Biochemist: The target is holo-[acyl-carrier-protein] synthase from Treponema pallidum subsp. pallidum.

Target sequence: MIIGVGIDIVEIERFVSWTHNVRLLRRFFHQEEIVDFFKNHMRAQFLATRFAAKEAFGKALGTGLRNMELRNIRVCQNGWGKPRLEVYGAAQAMLAATGGTHIQVSLTHEREVASAIVIIEGEPL

Starting minibinder sequence: MSVEEIREAILREAEKRGLEVSEEQVEYALRQYVELRDVFEKMSREEVVNGLLRSIEAAFGLSFQ

Predicted complex (target, then binder):
Amino acid sequence: MIIGVGIDIVEIERFVSWTHNVRLLRRFFHQEEIVDFFKNHMRAQFLATRFAAKEAFGKALGTGLRNMELRNIRVCQNGWGKPRLEVYGAAQAMLAATGGTHIQVSLTHEREVASAIVIIEGEPL
Amino acid sequence: MSVEEIREAILREAEKRGLEVSEEQVEYALRQYVELRDVFEKMSREEVVNGLLRSIEAAFGLSFQ
């Protein structure tokens, strides 16, 4: 059953200065996302899509991202490039509180913008 | 990798590409390496050096190849 759906769109330009700001990287991204960022040539759209995914997750929960550390919402990709979300800490607790058990995510970007959609699946409590 | 090994790798790769990097730019890259050591330790030497050169490029408004 679908518990929630969230969509977000951000301007990639917002993240250009973030590409060389260690404090912002550590504040908003999981360690493994930072590894992948450097392996993906430090592209601003990489940060933008991941940030949009985290915002979309908060919208799908219905609470926004309050009381969550965004670095505990991790975008992962498998060998086919299909993205997944893994959540930890307070983000995991909030997911469980909704009855959410599975998270679907899709990411895209085009020149100036990045977007993500998140679907939380599970059994409403 | 030690900081000195990273410094030499950056300088060698820059020379190979025909890039001129200042002492300030190299020190910036080494600071990045130290601040994100846990990240860079999960990467190959080539990936680290490429990432640090791109970090210089971004921070100093340069356009390396």

Structural biologist: Every structure described here, and every gain, loss or lack of change, is a computational estimate rather than a measurement.

Biochemist: The first design carries Y28W. What does that edit do?

Structural biologist: Tyr28, in the binder's second helix, only grazes the target's His20. Tryptophan is predicted to be tolerated, with no real change in binding. Its larger ring rests against His20, but that contact apparently adds little, and the starting sequence remains the best design so far.

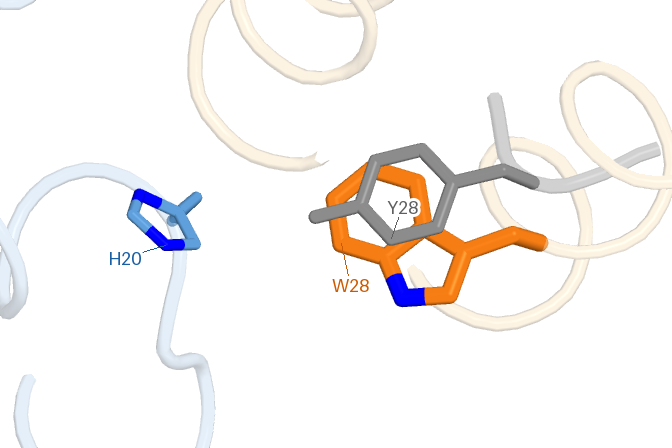
Y28W beside the target's His20, with the old side chain in gray, the new one in orange and target residues in blue. The close-ups each come from a single predicted structure, whose polar contacts are dashed; the description keeps to bonds found in a majority of the models.

Biochemist: What about M43Q?

Structural biologist: Met43 sits in the loop between the binder's second and third helices, against the target's Phe38 and Lys39. Glutamine is predicted to be severely damaging. The variant has no reliable binding pose, so its contacts can't be described. A polar amide is probably a poor partner for an aromatic ring and the hydrocarbon stem of a lysine. Methionine stays.

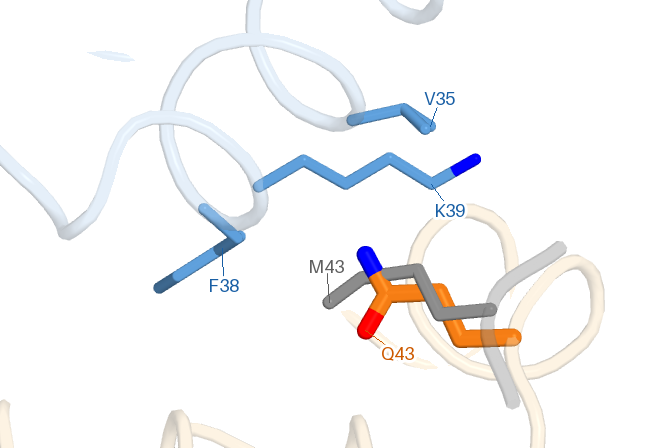
M43Q with the target's Val35, Phe38 and Lys39.

Biochemist: And M43F, at the same position?

Structural biologist: This replaces the flexible methionine beside the target's Phe38 and Lys39 with an aromatic ring. Predicted binding is greatly reduced, and the edit is dropped. Again the binder cannot be placed with confidence. Hydrophobicity alone seems insufficient here, perhaps because a broad, rigid ring doesn't fit the space.

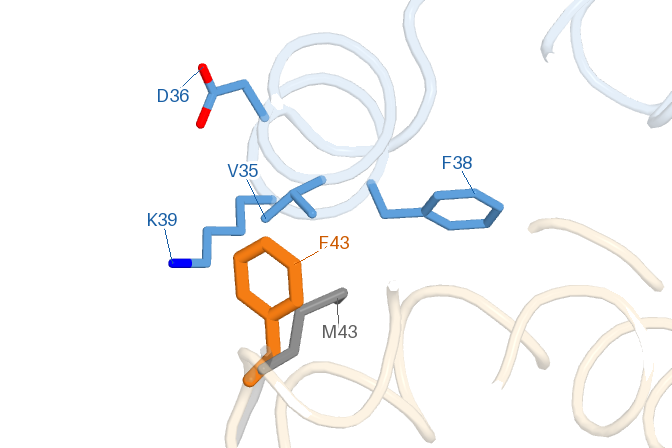
M43F overlaid on the earlier design's pose, with the target's Val35, Asp36, Phe38 and Lys39.

Biochemist: How does R54K fare?

Structural biologist: Arg54, in the binder's third helix, hydrogen-bonds to the target's His41 and lies against both that residue and Met42, in a target loop. With lysine, predicted binding is essentially unchanged. It keeps the Met42 contact and loses those with His41, which suggests that the latter are dispensable. With nothing gained, arginine is retained.

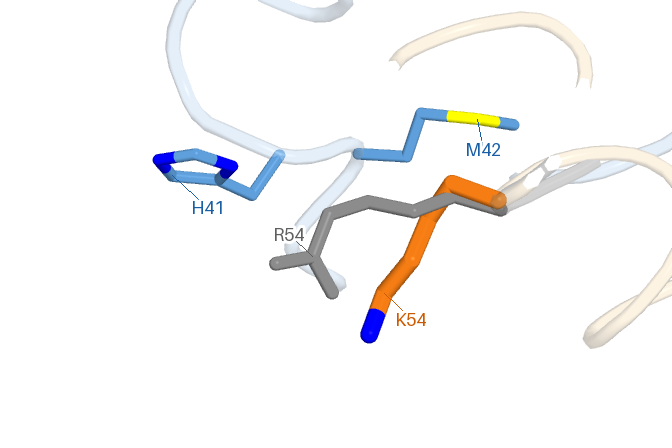
R54K with the target's His41 and Met42.

Biochemist: What happens with M43L?

Structural biologist: The methionine that touches the target's Phe38 and Lys39 now becomes a branched aliphatic residue. This edit is predicted to strengthen binding, giving a new best design so far. Leucine keeps the same partners, and the binder's Val39 gains contact with the target's Phe38. It is nonpolar, unlike glutamine, more compact than phenylalanine and less flexible than methionine, so it may let this patch fit together more snugly.

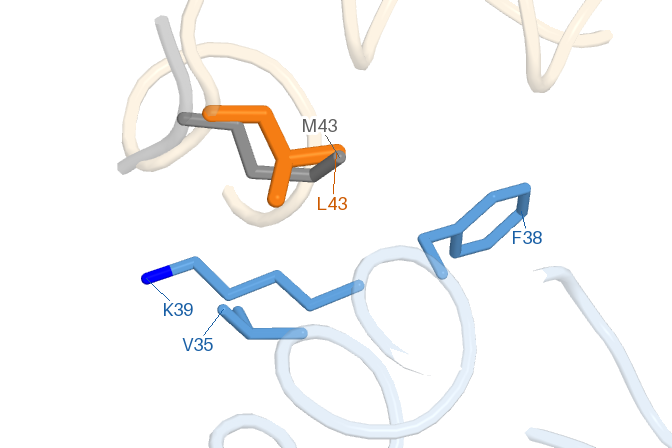
M43L with the target's Val35, Phe38 and Lys39.

Biochemist: With Leu43 in place, what does E35Y do?

Structural biologist: Glu35, in the binder's second helix, makes a hydrogen bond through its backbone to the target's Arg26. Tyrosine is predicted to be neutral and is not carried forward. The backbone bond survives, the ring lies against the target's Val22, Arg23 and Arg26, and the binder's Leu43 reaches the target's Val35. These added contacts bring no clear benefit, so the side chain at this position may matter little.

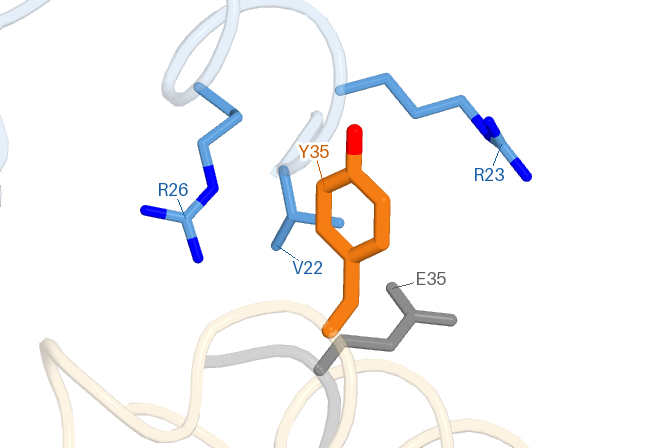
E35Y with the target's Val22, Arg23 and Arg26.

Biochemist: Next is E47M. Where does that residue sit?

Structural biologist: Glu47 is in the binder's third helix, alongside the target's Lys39. Methionine is predicted to weaken binding sharply, so glutamate stays. The new side chain still touches Lys39, and the contacts alone don't explain the loss. One possibility is that a negative charge near the lysine is useful even without a modelled salt bridge.

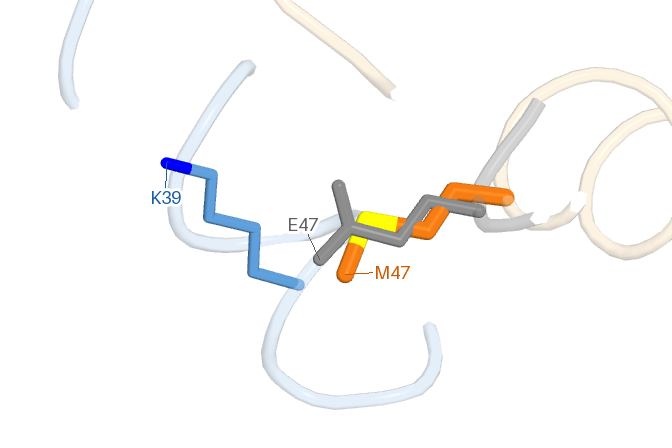
E47M with the target's Lys39.

Biochemist: What does F40Y give?

Structural biologist: Phe40, in the binder's second helix, meets the ring of the target's Phe38. Adding a hydroxyl is predicted to be damaging, and the edit is set aside. Tyrosine touches the same residue, so the cause isn't evident from the contacts. The hydroxyl may be awkward to accommodate in nonpolar surroundings.

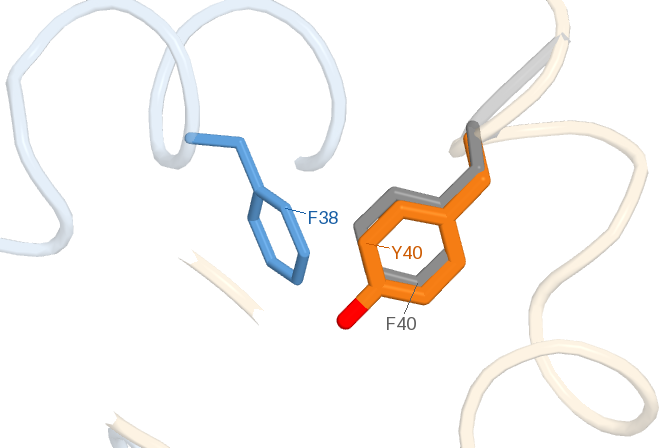
F40Y with the target's Phe38.

Biochemist: And E47W?

Structural biologist: The binder's glutamate beside the target's Lys39 gives way to a large aromatic residue. Predicted binding is reduced, though less than with methionine, and Glu47 is kept. Tryptophan touches the target's Phe38, Lys39 and His41, while the binder's Leu43 picks up the target's Val35. Both replacements remove the negative charge, and the wider contact of tryptophan may repay part of that cost.

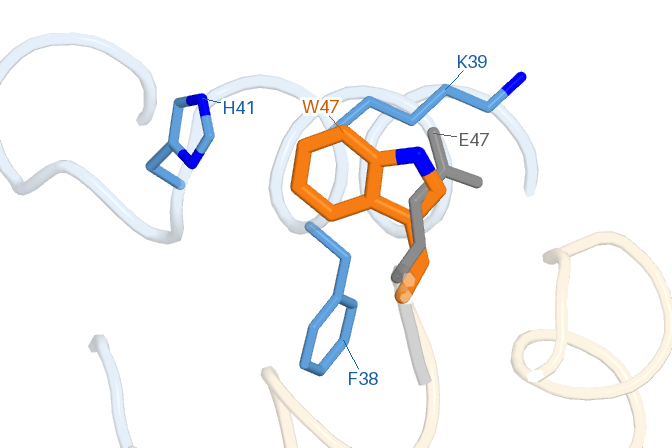
E47W with the target's Phe38, Lys39 and His41.

Biochemist: How about V39L?

Structural biologist: Val39, in the binder's second helix, nestles against Ile34, Val35 and Phe38 on a target helix. Leucine is predicted to be very damaging, so valine stays. The longer side chain keeps Ile34 and Val35 but trades Phe38 for Gln31. The binder's Glu35 gains contact with the target's Val22, but its Leu36 leaves the target's Arg26, and its Asp38 loses a hydrogen bond to the target's Gln31. The site is probably too tight for an extra carbon, which would shift the neighboring residues.

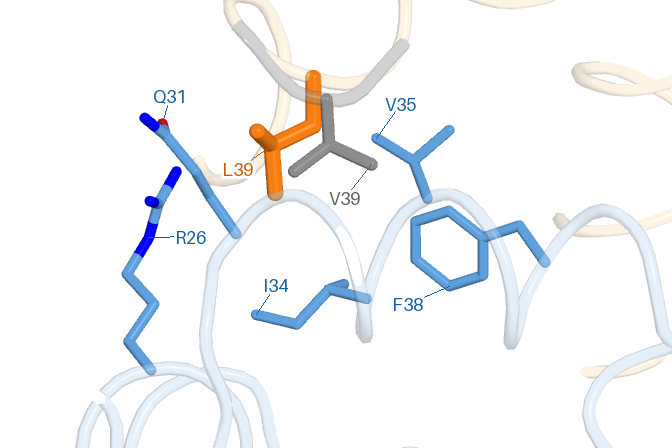
V39L with the target's Arg26, Gln31, Ile34, Val35 and Phe38.

Biochemist: What is the effect of A58R?

Structural biologist: Ala58, in the binder's third helix, touches only the target's His20. Arginine is predicted to be advantageous, and it joins Leu43 in the best design so far. It lies along the target's His20 and Met42 and hydrogen-bonds to Thr19 and the backbone of Met42. The binder's Gln32 also gains a hydrogen bond to the backbone of the target's His20. A long side chain tipped with hydrogen-bond donors seems to reach partners that alanine cannot.

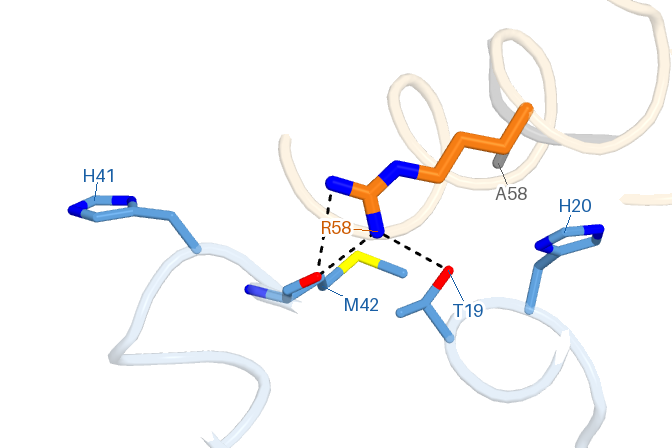
A58R with the target's Thr19, His20, His41 and Met42.

Biochemist: What if that position then changes through R58K?

Structural biologist: Arg58 bridges the target's Thr19, His20 and Met42. Lysine is predicted to be tolerated, without an advantage, so arginine remains. Lysine touches the same residues and keeps the bond to the Met42 backbone, though not the one to Thr19. The binder's Gln32 loses its His20 bond and its contact with the target's Val22, while the binder's Arg54 gains a bond to the target's His41 backbone. Length and a positively charged donor tip are probably the features that count.

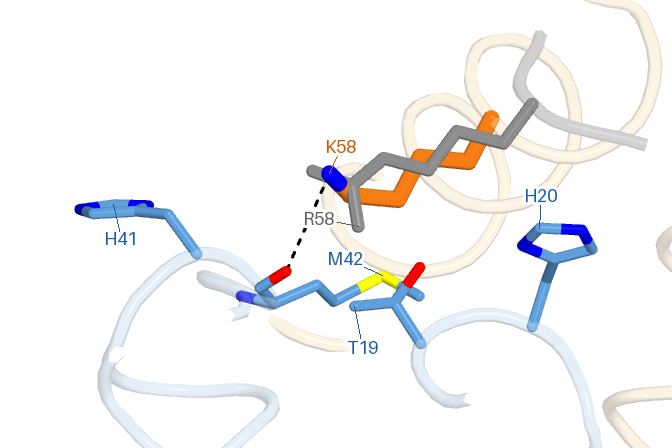
R58K with the target's Thr19, His20, His41 and Met42.

Biochemist: What does F40Y do now that Arg58 is present?

Structural biologist: The binder's Phe40 still rests against the target's Phe38. As before, tyrosine is predicted to weaken binding and is not adopted. It preserves the ring contact, and the repeated result suggests a local cost of the hydroxyl that Arg58 doesn't relieve.

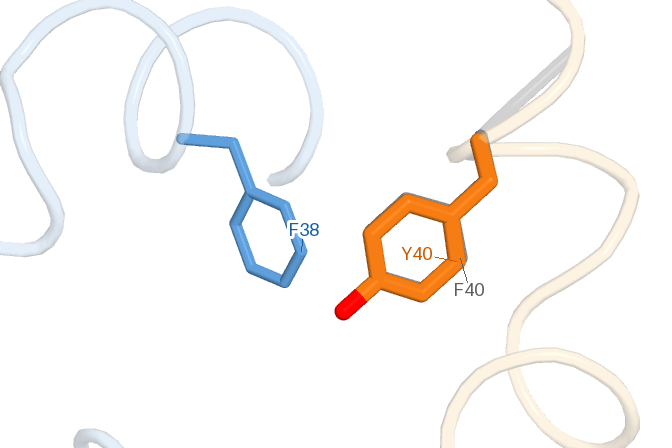
F40Y in the Arg58 binder, with the target's Phe38.

Biochemist: And F40L?

Structural biologist: This puts an aliphatic side chain in place of the ring facing the target's Phe38. Predicted binding is reduced here too, and phenylalanine stays. Leucine still touches Phe38, but the binder's Val39 no longer does, although its Ala59 gains contact with the target's His20. Taken with tyrosine, this suggests that the position favors a ring with no polar group.

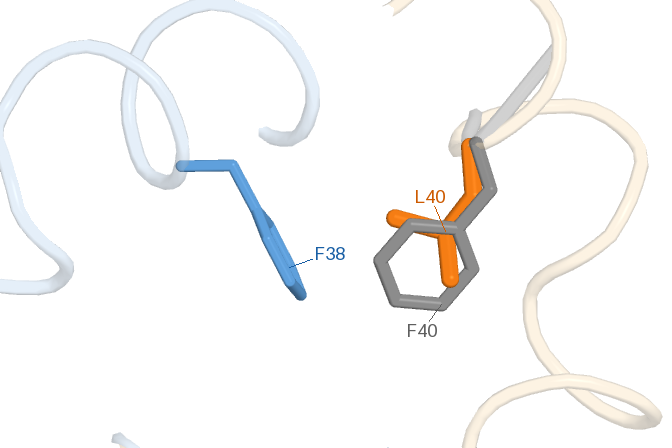
F40L with the target's Phe38.

Biochemist: How does S55T come out?

Structural biologist: In the best design so far, Ser55 of the binder's third helix only skims the target's His20 and Met42. Threonine leaves predicted binding about the same and isn't kept. It makes equally faint contact, and the binder's Gln32 loses its bond to the target's His20 backbone. An added methyl group apparently changes little across this gap.

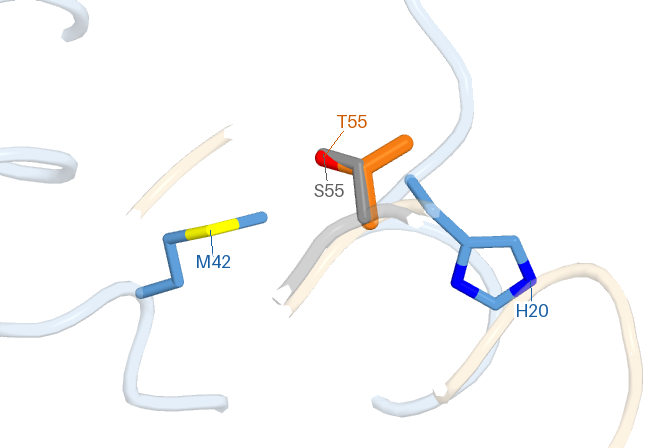
S55T with the target's His20 and Met42.

Biochemist: What about R58E?

Structural biologist: This reverses the charge of the binder's arginine, which contacts the target's His20 and hydrogen-bonds to Thr19 and the Met42 backbone. Glutamate is predicted to weaken binding greatly, so Arg58 is retained. Of those partners only His20 remains, and the binder's Gln32 loses touch with the target's Val22. Unlike arginine or lysine, a carboxylate cannot donate a hydrogen bond to a backbone carbonyl. Its charge may also be unwelcome where even a small, neutral alanine was acceptable.

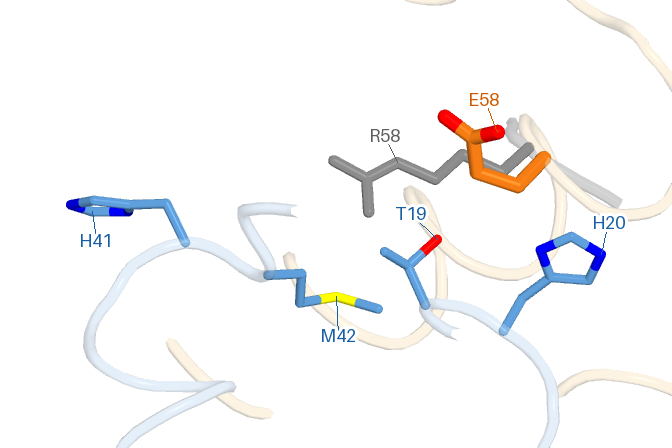
R58E with the target's Thr19, His20, His41 and Met42.

Biochemist: And S55M?

Structural biologist: The binder's serine, just brushing the target's His20 and Met42, is exchanged for a longer, nonpolar residue. Predicted binding is improved, and the edit is kept. Methionine settles against the target's His20, Phe38 and Met42, probably filling space that serine and threonine leave open. The gain comes even though the binder's Tyr28 and Gln32 lose hydrogen bonds to the target's His20 backbone, and Gln32 parts from the target's Val22.

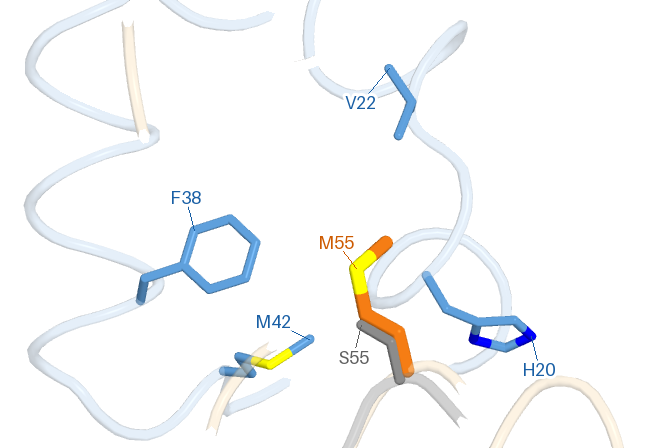
S55M with the target's His20, Val22, Phe38 and Met42.

Biochemist: Which design is best overall?

Structural biologist: The one with M43L/S55M/A58R. It is predicted to bind far better than the starting design, and its interface is modelled with confidence.

Final sequence: MSVEEIREAILREAEKRGLEVSEEQVEYALRQYVELRDVFEKLSREEVVNGLLRMIERAFGLSFQ

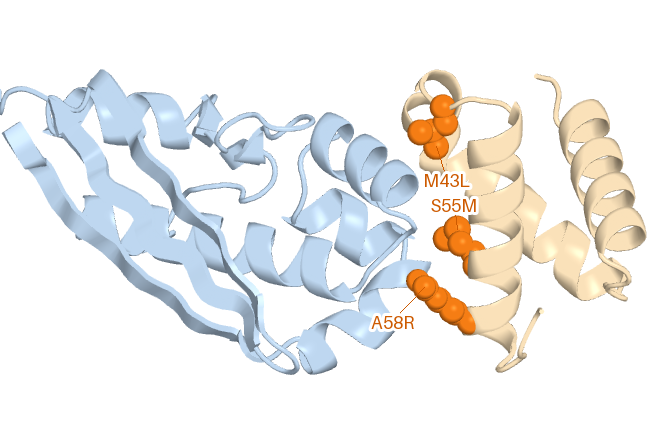
The whole final complex, with the target in pale blue, the binder in pale orange and the side chains that differ from the start as orange spheres.

Biochemist: So what does this target want from a binder?

Structural biologist: The predictions favor a closely fitted nonpolar cluster around the target's Phe38, supplied by the binder's Leu36, Val39, Phe40, Leu43 and Met55. Position 39 suits a small branched side chain, 40 a plain aromatic ring, 43 a compact aliphatic one, and 55 a nonpolar one long enough to reach across the target's His20, Phe38 and Met42.

Around that cluster, they favor arginine or lysine at binder position 58, bonding to the target's Met42 backbone, and glutamate at 47, beside the target's Lys39. The binder's Asp38 and Lys42 form modelled salt bridges with the target's Arg26 and Glu32, respectively, though no edit tests their worth. Binder positions 28, 35 and 54 each accept the replacement tried, with no predicted gain.

The predictions argue against extra bulk at binder position 39, tyrosine or leucine at 40, glutamine or phenylalanine at 43, hydrophobic replacements at 47 and a negative charge at 58. Added contacts are expected to help only when the side chain's shape and charge suit the site.